# Side-chain changes in a minibinder against a NusB/RsmB/TIM44 domain protein

The starting design was a helical minibinder of 69 residues, with its third and fourth helices laid against the target, a NusB/RsmB/TIM44 domain-containing protein from Pseudomonadota. All structures here were modeled, so every effect on binding is a prediction rather than a measurement.

Target sequence: MTNVKNNSRLIIVQLLYSYYLNQEKLLFDFKNPYKRFIKKICNGVIENNLVLEEKLINFLDKKFDLKNFEIIFSIILKSAIYEIFIYKKTPFKVVIDEYLKITKMFLNDKQKNIINAVLDKIAKSA

Starting binder sequence: SEEEKAKKYLELSLKHMSPSQRKEFMENLKEHEEKYGGDADLQMKFFRRYLLAKEPFIFNIVEDEFAAQ

Predicted complex (target, then binder):
């Protein structure tokens, strides 16, 4: 059962979605025990966007075109890639499990399987 | 059931929408169903993506209420 307040990574995805899709400024004026973590990951993903996109594209099977996926697909992957390769304070198995839970909320099984394959490749290379 | 979950999520979503928000939402839902059919699980994922994109405040309210059930 997922309450939004208790899922820091869901909040991260929500904030980044607003930022990238709606061009809205990131604001961290909410109360949450994980606000420092949320802020760190959100800012980290934005600051490292090009590197994260390059890593995402490198690990995505070449038969797929990232442009054909909903923007939330790339946000989930970039957030996971940031945590695994740059942030490095969360065990990669935890990162994968948490972002697959978020994936199941928003994306179909085909897209989920693609994300799982990409994250598995990323984990093996980390 | 997946149908009951999707129906409940839809009810909660519409509850918090203005008439103009409901009109736009239902137009997008109709378009989605024409492309992907009326599968309940796919509907739930569409509802979540739509609210997250277009109505993030409503998304937060609806997710909290849905989880409480």
């Amino acid at each position: 059962m997922t309450n939004v307040k208790n899922n820091s990574r869901l909040i991260i995805v929500q904030l980044l979605y607003s930022y990238y899709l709606n061009q809205e400024k990131l604001l961290f004026d909410f109360k949450n025990p994980y606000k420092r973590f949320i802020k760190k990951i959100c800012n980290g993903v934005i600051e490292n966007n090009l590197v994260l996109e390059e890593k995402l594209i490198n690990f995505l099977d070449k038969k797929f075109d990232l442009k054909n996926f909903e923007i939330i697909f790339s946000i989930i992957l970039k957030s996971a890639i940031y945590e695994i390769f740059i942030y490095k304070k969360t065990p990669f198995k935890v990162v994968i499990d948490e972002y697959l839970k978020i994936t199941k909320m928003f994306l179909n099984d085909k897209q989920k399987n693609i994300i799982n394959a990409v994250l598995d490749k990323i984990a093996k290379s980390a | 059931s997946e149908e009951e979950k999707a129906k409940k999520y839809l009810e909660l979503s519409l509850k918090h929408m203005s008439p103009s928000q409901r009109k736009e939402f239902m137009e997008n839902l109709k378009e989605h169903e024409e492309k992907y059919g009326g599968d309940a699980d796919l509907q739930m994922k569409f509802f979540r993506r739509y609210l997250l994109a277009k109505e993030p405040f409503i998304f937060n309210i609806v997710e909290d209420e849905f989880a409480a059930q």

From binder helix 3, Lys45, Arg48, Arg49 and Leu52 gathered around target Phe106, joined by Phe59 from helix 4. Binder Arg49 also formed a salt bridge with target Glu70, while binder Leu52 and Ala53 rested on target Tyr17. Along helix 4, the Pro56 backbone and Asn60 hydrogen-bonded to target Gln14, and binder Glu63 lay against target Val4.

Each design was made by changing the best binder so far, called the template.

## 1. Arg49Lys

Predicted affinity rose with Arg49Lys in helix 3, and this design became the template. Like arginine, lysine formed a salt bridge with target Glu70, lay against target Phe106 and hydrogen-bonded to its backbone. The smaller charged group may have fitted more easily, but the contacts did not explain the gain.

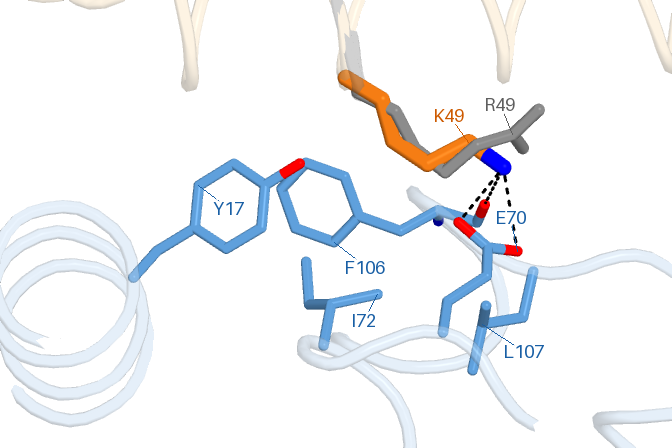
Arg49Lys, with the old side chain in gray, the new one in orange, and target Tyr17, Glu70, Ile72, Phe106 and Leu107 in blue. Each close-up shows one of several predicted models, with close polar atoms joined by dashes; the text follows the consensus of the predictions, so the two can differ.

## 2. Lys49Ile and Asn60Leu

Pairing Lys49Ile with Asn60Leu in helix 4 made the design far less likely to bind, by the model. It had no reliable placement on the target. Hydrocarbon side chains can supply neither the salt bridge to target Glu70 nor the hydrogen bond to target Gln14, so either loss could have been responsible.

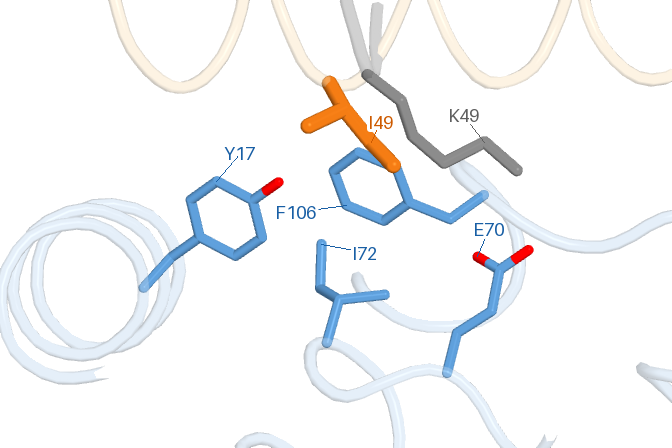
Lys49Ile beside target Tyr17, Glu70, Ile72 and Phe106.

## 3. Arg48Leu, Ala67Thr and Ala68Leu

Arg48Leu in helix 3, together with Ala67Thr and Ala68Leu at the end of helix 4, scored far below the template. How this binder would sit was uncertain. Arg48 had rested on target Met105 and Phe106, whereas the alanines had made little or no contact, which made position 48 the likeliest cause.

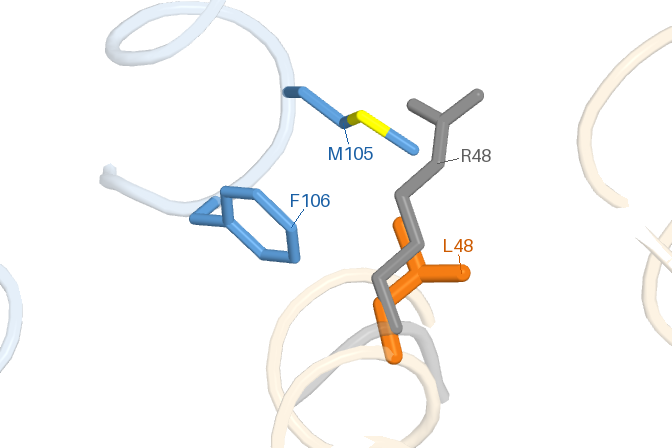
Arg48Leu next to target Met105 and Phe106.

## 4. Arg48Leu

On its own, Arg48Leu was predicted to be very harmful. Leucine still touched target Phe106 but no longer reached target Met105. This suggested that the long arginine side chain spanned a surface that a shorter, branched one could not, although its charge may also have mattered.

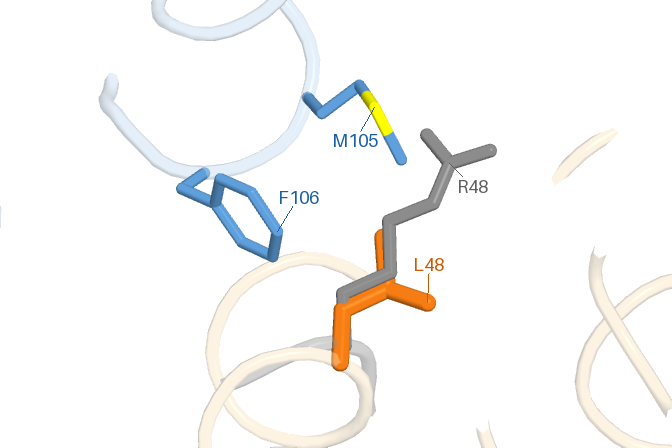
The single change Arg48Leu, with target Met105 and Phe106.

## 5. Lys45Ile, Leu52Trp and Asp64Val

With Lys45Ile and Leu52Trp in helix 3 and Asp64Val in helix 4, predicted affinity fell sharply. No dependable complex emerged. Leu52 had nestled among target Gln14, Tyr17 and Phe106, where tryptophan may have been too bulky. Binder Lys45 and Asp64 had hydrogen-bonded to the target backbone at Lys104 and Val4, respectively, which their nonpolar replacements could not do. The three effects could not be separated.

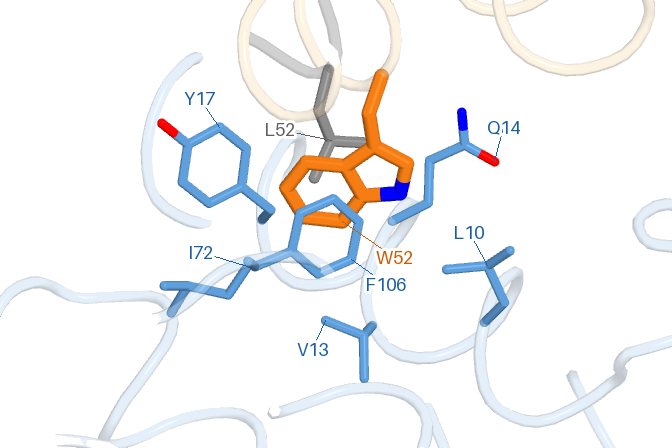
Leu52Trp among target Leu10, Val13, Gln14, Tyr17, Ile72 and Phe106.

## 6. Phe59Leu

Phe59Leu in helix 4 left the design much less likely to bind, by the model. Phenylalanine had packed against target Leu10 and Phe106, and with leucine the binder found no convincing position. Since leucine is also hydrophobic, this patch probably called for the size or flat face of the aromatic ring.

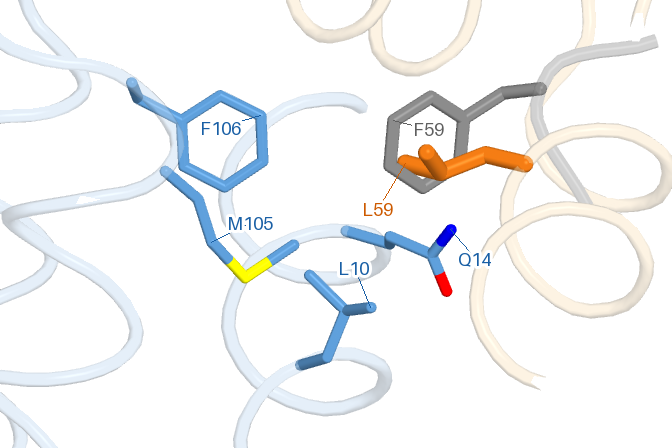
Phe59Leu facing target Leu10, Gln14, Met105 and Phe106.

## 7. Asp64Glu, Ala67Leu and Ala68Asn

The helix 4 changes Asp64Glu, Ala67Leu and Ala68Asn scored below the template. Asp64 had lain against target Asn3 and hydrogen-bonded to the backbone of target Val4, whereas glutamate only grazed that stretch. Its extra carbon may have carried the carboxylate out of position. Binder Leu67 and Asn68 merely brushed the target's first residues.

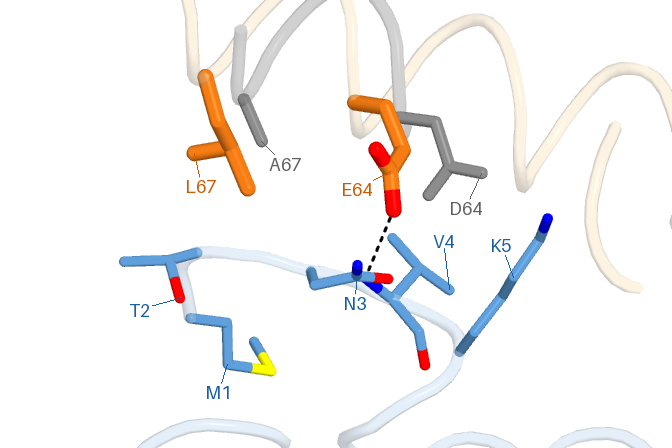
Asp64Glu and Ala67Leu near target residues Met1 through Lys5.

## 8. Ala53Met and Phe59Ser

Ala53Met in helix 3 and Phe59Ser were together predicted to be strongly harmful. The binder could not be placed with confidence. Small, polar serine was unlikely to replace the ring against target Leu10 and Phe106. Methionine may also have crowded the spot where alanine had touched target Tyr17 and made a backbone hydrogen bond to target Asn22.

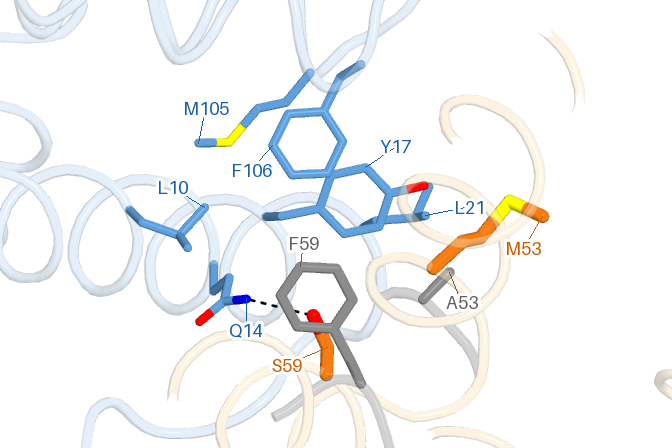
Ala53Met and Phe59Ser with target Leu10, Gln14, Tyr17, Leu21, Met105 and Phe106.

## 9. Phe47Tyr and Phe57Arg

Phe47Tyr in helix 3 and Phe57Arg in helix 4 made the design more likely to bind, by the model, and both were carried forward. Neither position held a steady target contact before or after. Nearby, binder Lys45 traded contact with target Asn108 for target Met105. The more polar side chains may have suited the binder's own fold, but neither could be credited alone.

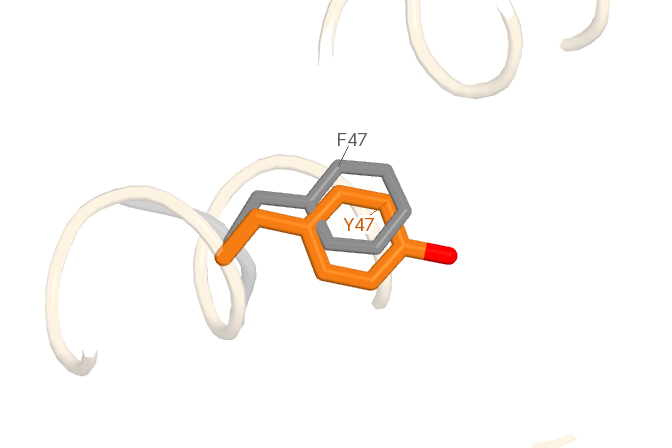
Phe47Tyr, with no target residue near enough to draw.

## 10. Lys49Glu and Phe59Val

Combining Lys49Glu with Phe59Val sent predicted affinity steeply down. The modeled arrangement was unreliable. Glutamate put a negative charge where lysine had paired with target Glu70, and valine removed the ring that had met target Leu10 and Phe106. Either could plausibly have disrupted the interface.

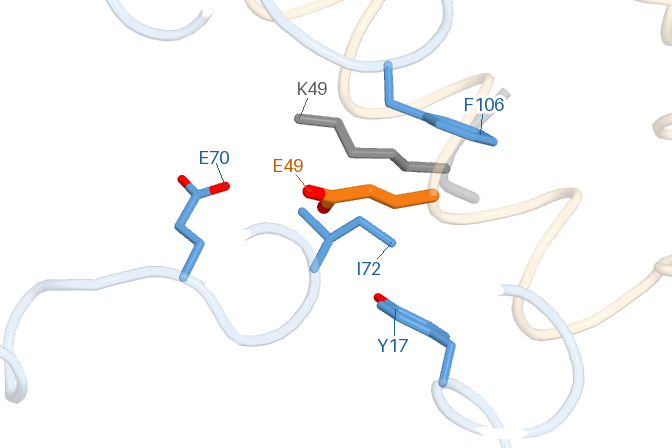
Lys49Glu near target Tyr17, Glu70, Ile72 and Phe106.

## 11. Ser20Glu, Asp39Glu and Gln43Lys

A design with Ser20Glu in helix 2, Asp39Glu in the following loop and Gln43Lys in helix 3 scored below the template. None of these positions engaged the target in either form. Binder Lys45 lost its contact with target Met105, but the cause of the decline remained unclear.

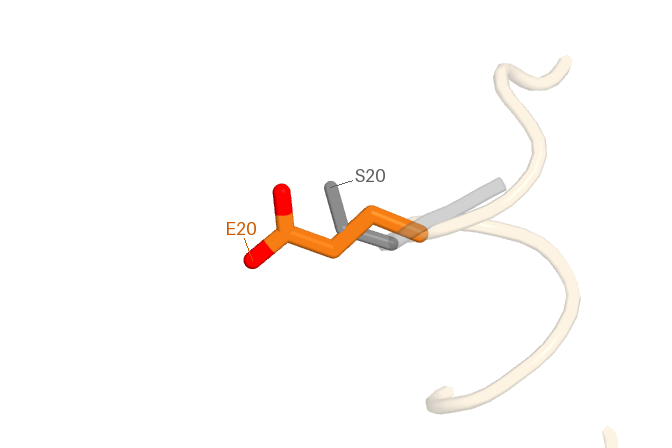
Ser20Glu, with no target residue within drawing range.

## 12. Glu34Lys and Gly38Lys

Glu34Lys in helix 2 and Gly38Lys in the adjoining loop were predicted to be harmless, but offered no gain and were not kept. Both sat off the interface. Binder Lys45 shifted from target Met105 to Asn108, binder Lys49 stopped packing against target Glu70 while keeping the salt bridge, and binder Ala67 settled on target Met1. These shifts apparently mattered little or canceled out.

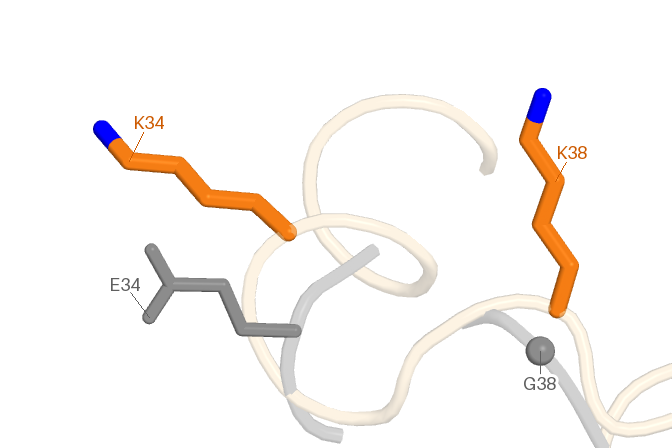
Glu34Lys and Gly38Lys, with no target residue close enough to show.

## 13. Lys49Arg

Restoring arginine through Lys49Arg lowered predicted affinity greatly. Arginine kept the salt bridge to target Glu70 and the hydrogen bond to the backbone of target Phe106. Binder Lys45 lost touch with target Met105, but that had happened without cost in design 12. The preference for lysine agreed with design 1, again without a clear explanation in the contacts.

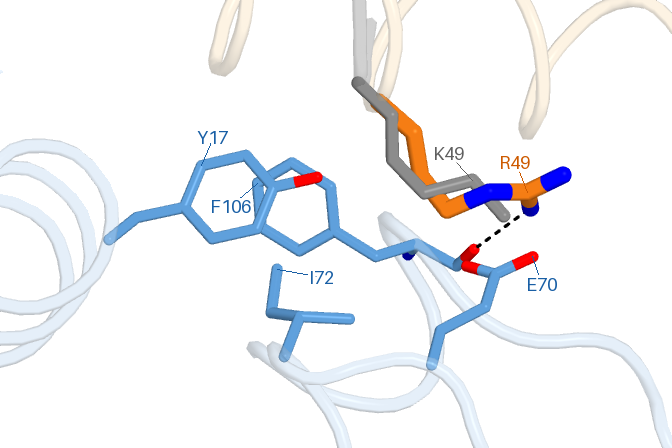
Lys49Arg alongside target Tyr17, Glu70, Ile72 and Phe106.

## 14. Lys49Glu and Ala67Thr

With Lys49Glu and Ala67Thr, the design was far less likely to bind, by the model. No trustworthy binding position was found. Ala67 had only skimmed target Thr2, so the charge reversal opposite target Glu70 was the more probable cause.

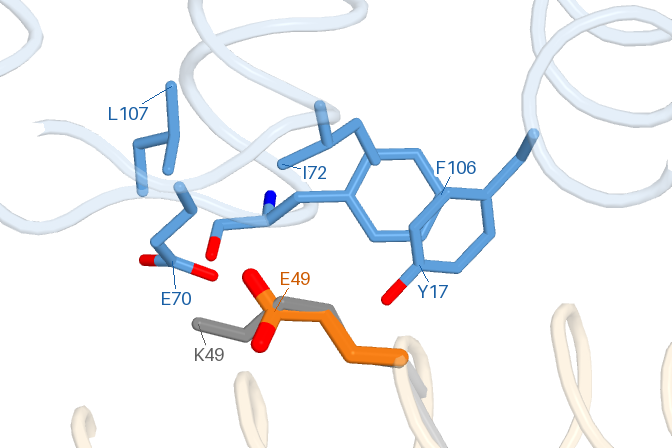
Lys49Glu overlaid on the template's pose, with target Tyr17, Glu70, Ile72, Phe106 and Leu107.

## 15. Arg57Lys

Arg57Lys in helix 4 scored about level with the template, which kept its arginine. Neither side chain made a lasting target contact, and binder Lys49 lost only its packing against target Glu70. Unlike position 49, this site appeared to accept either basic residue.

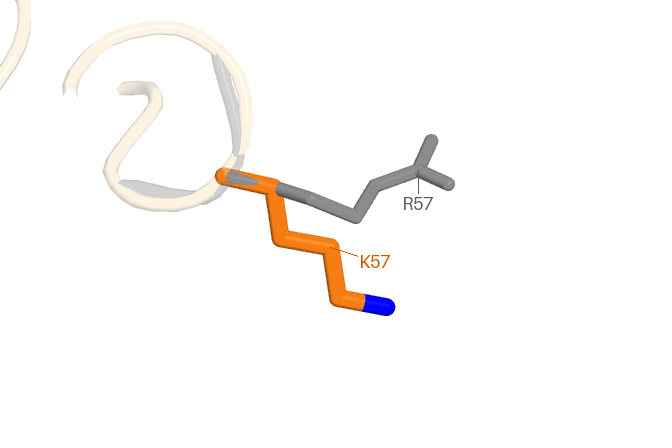
Arg57Lys, with no target residue near enough to include.

## 16. His16Asn, Gln43Lys and Met44Leu

His16Asn in helix 1, with Gln43Lys and Met44Leu in helix 3, raised predicted affinity, and all three entered the template. None contacted the target steadily. However, binder Arg48 gained a hydrogen bond to the backbone of target Met105, while binder Lys49 kept its salt bridge to target Glu70 without packing against it. Helix 3 may have settled differently, though no single change could be credited. Gln43Lys had also been part of the lower-scoring design 11.

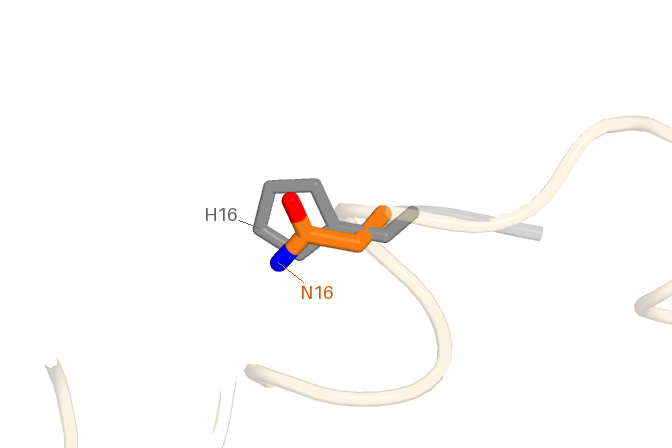
His16Asn, with no target residue close enough to draw.

## 17. Arg48Tyr, Pro56Gln and Phe59Met

Arg48Tyr, Pro56Gln and Phe59Met were jointly predicted to be severely harmful. The binder's position became uncertain. Tyrosine replaced the arginine that had bonded to target Met105, and methionine lacked the ring that had met target Leu10 and Phe106. Losing the rigid proline might also have loosened the part of helix 4 whose backbone bonded to target Gln14.

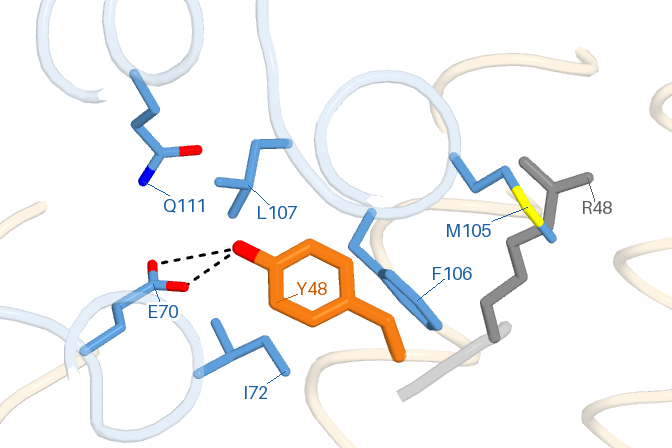
Arg48Tyr with target Glu70, Ile72, Met105, Phe106, Leu107 and Gln111.

## 18. Leu14Lys and Lys49Arg

Leu14Lys in helix 1 plus Lys49Arg scored far below the template. Position 14 stayed clear of the target, and arginine retained the links to target Glu70 and Phe106, but binder Arg48 lost its hydrogen bond to target Met105. Given design 13, Lys49Arg may have been enough to cause the drop, although Leu14Lys could also have disturbed the fold.

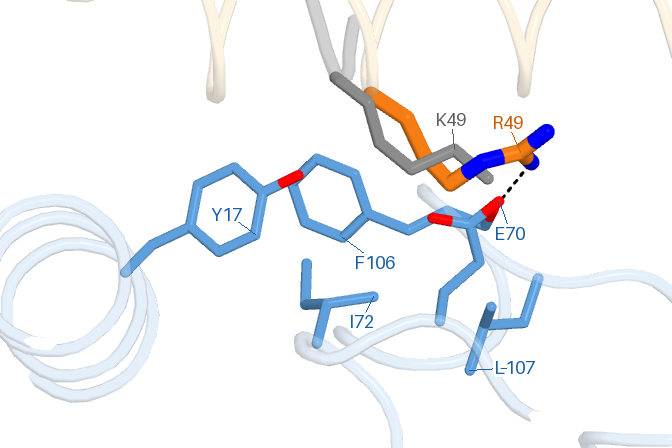
Lys49Arg amid target Tyr17, Glu70, Ile72, Phe106 and Leu107.

## 19. Lys49Glu

When Lys49Glu was made alone, predicted affinity fell drastically. The model gave no credible complex. A glutamate side chain would be expected to repel target Glu70 and could not donate a hydrogen bond to the backbone of target Phe106. This change could therefore have accounted for the results of designs 10 and 14.

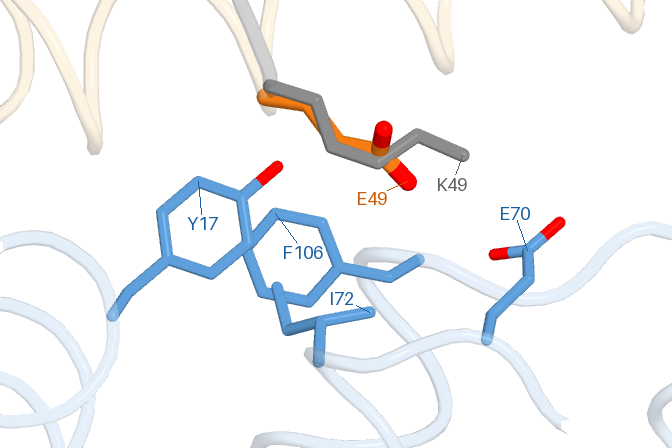
The single change Lys49Glu, with target Tyr17, Glu70, Ile72 and Phe106.

## The final design

Design 16 was the best overall and scored far above the starting binder. It carried His16Asn, Gln43Lys, Met44Leu, Phe47Tyr, Arg49Lys and Phe57Arg, and its interface was predicted with confidence. Of these changes, only Arg49Lys contacted the target steadily.

Final binder sequence: SEEEKAKKYLELSLKNMSPSQRKEFMENLKEHEEKYGGDADLKLKFYRKYLLAKEPRIFNIVEDEFAAQ

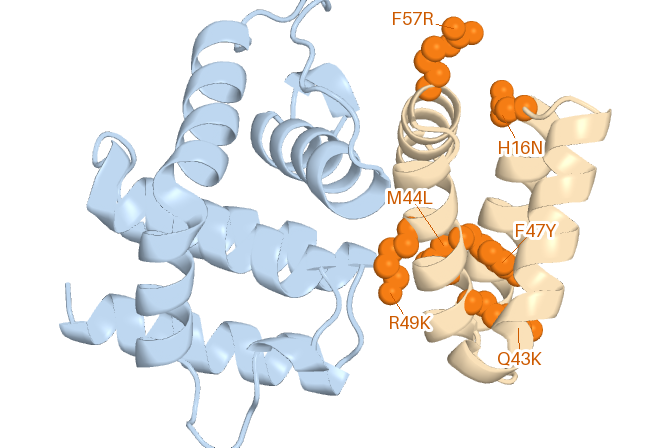
The final complex, with the target in pale blue, the binder in pale orange and the side chains that differ from the start as orange spheres.

## What the predictions favored

The predictions favored a binder that surrounded target Phe106 and placed a positive charge at target Glu70. Single changes gave the clearest evidence for three binder positions: lysine at 49 for the salt bridge, a long arginine at 48 reaching target Met105, and an aromatic phenylalanine at 59 against target Leu10 and Phe106.

Binder Lys45, Leu52, Ala53, Pro56, Asn60 and Asp64 added close packing and hydrogen bonds. They were changed only in combinations, all unfavorable, so the case for keeping each was less direct. Binder Glu63 rested on target Val4 and was never varied. Positions off the interface left more room for improvement, though their effects were mixed.

The changes to avoid, by the model, were an acid or even arginine at position 49, leucine at 48, and loss of the ring at 59. Designs that replaced hydrogen-bonding interface side chains with hydrophobic ones also fared consistently poorly.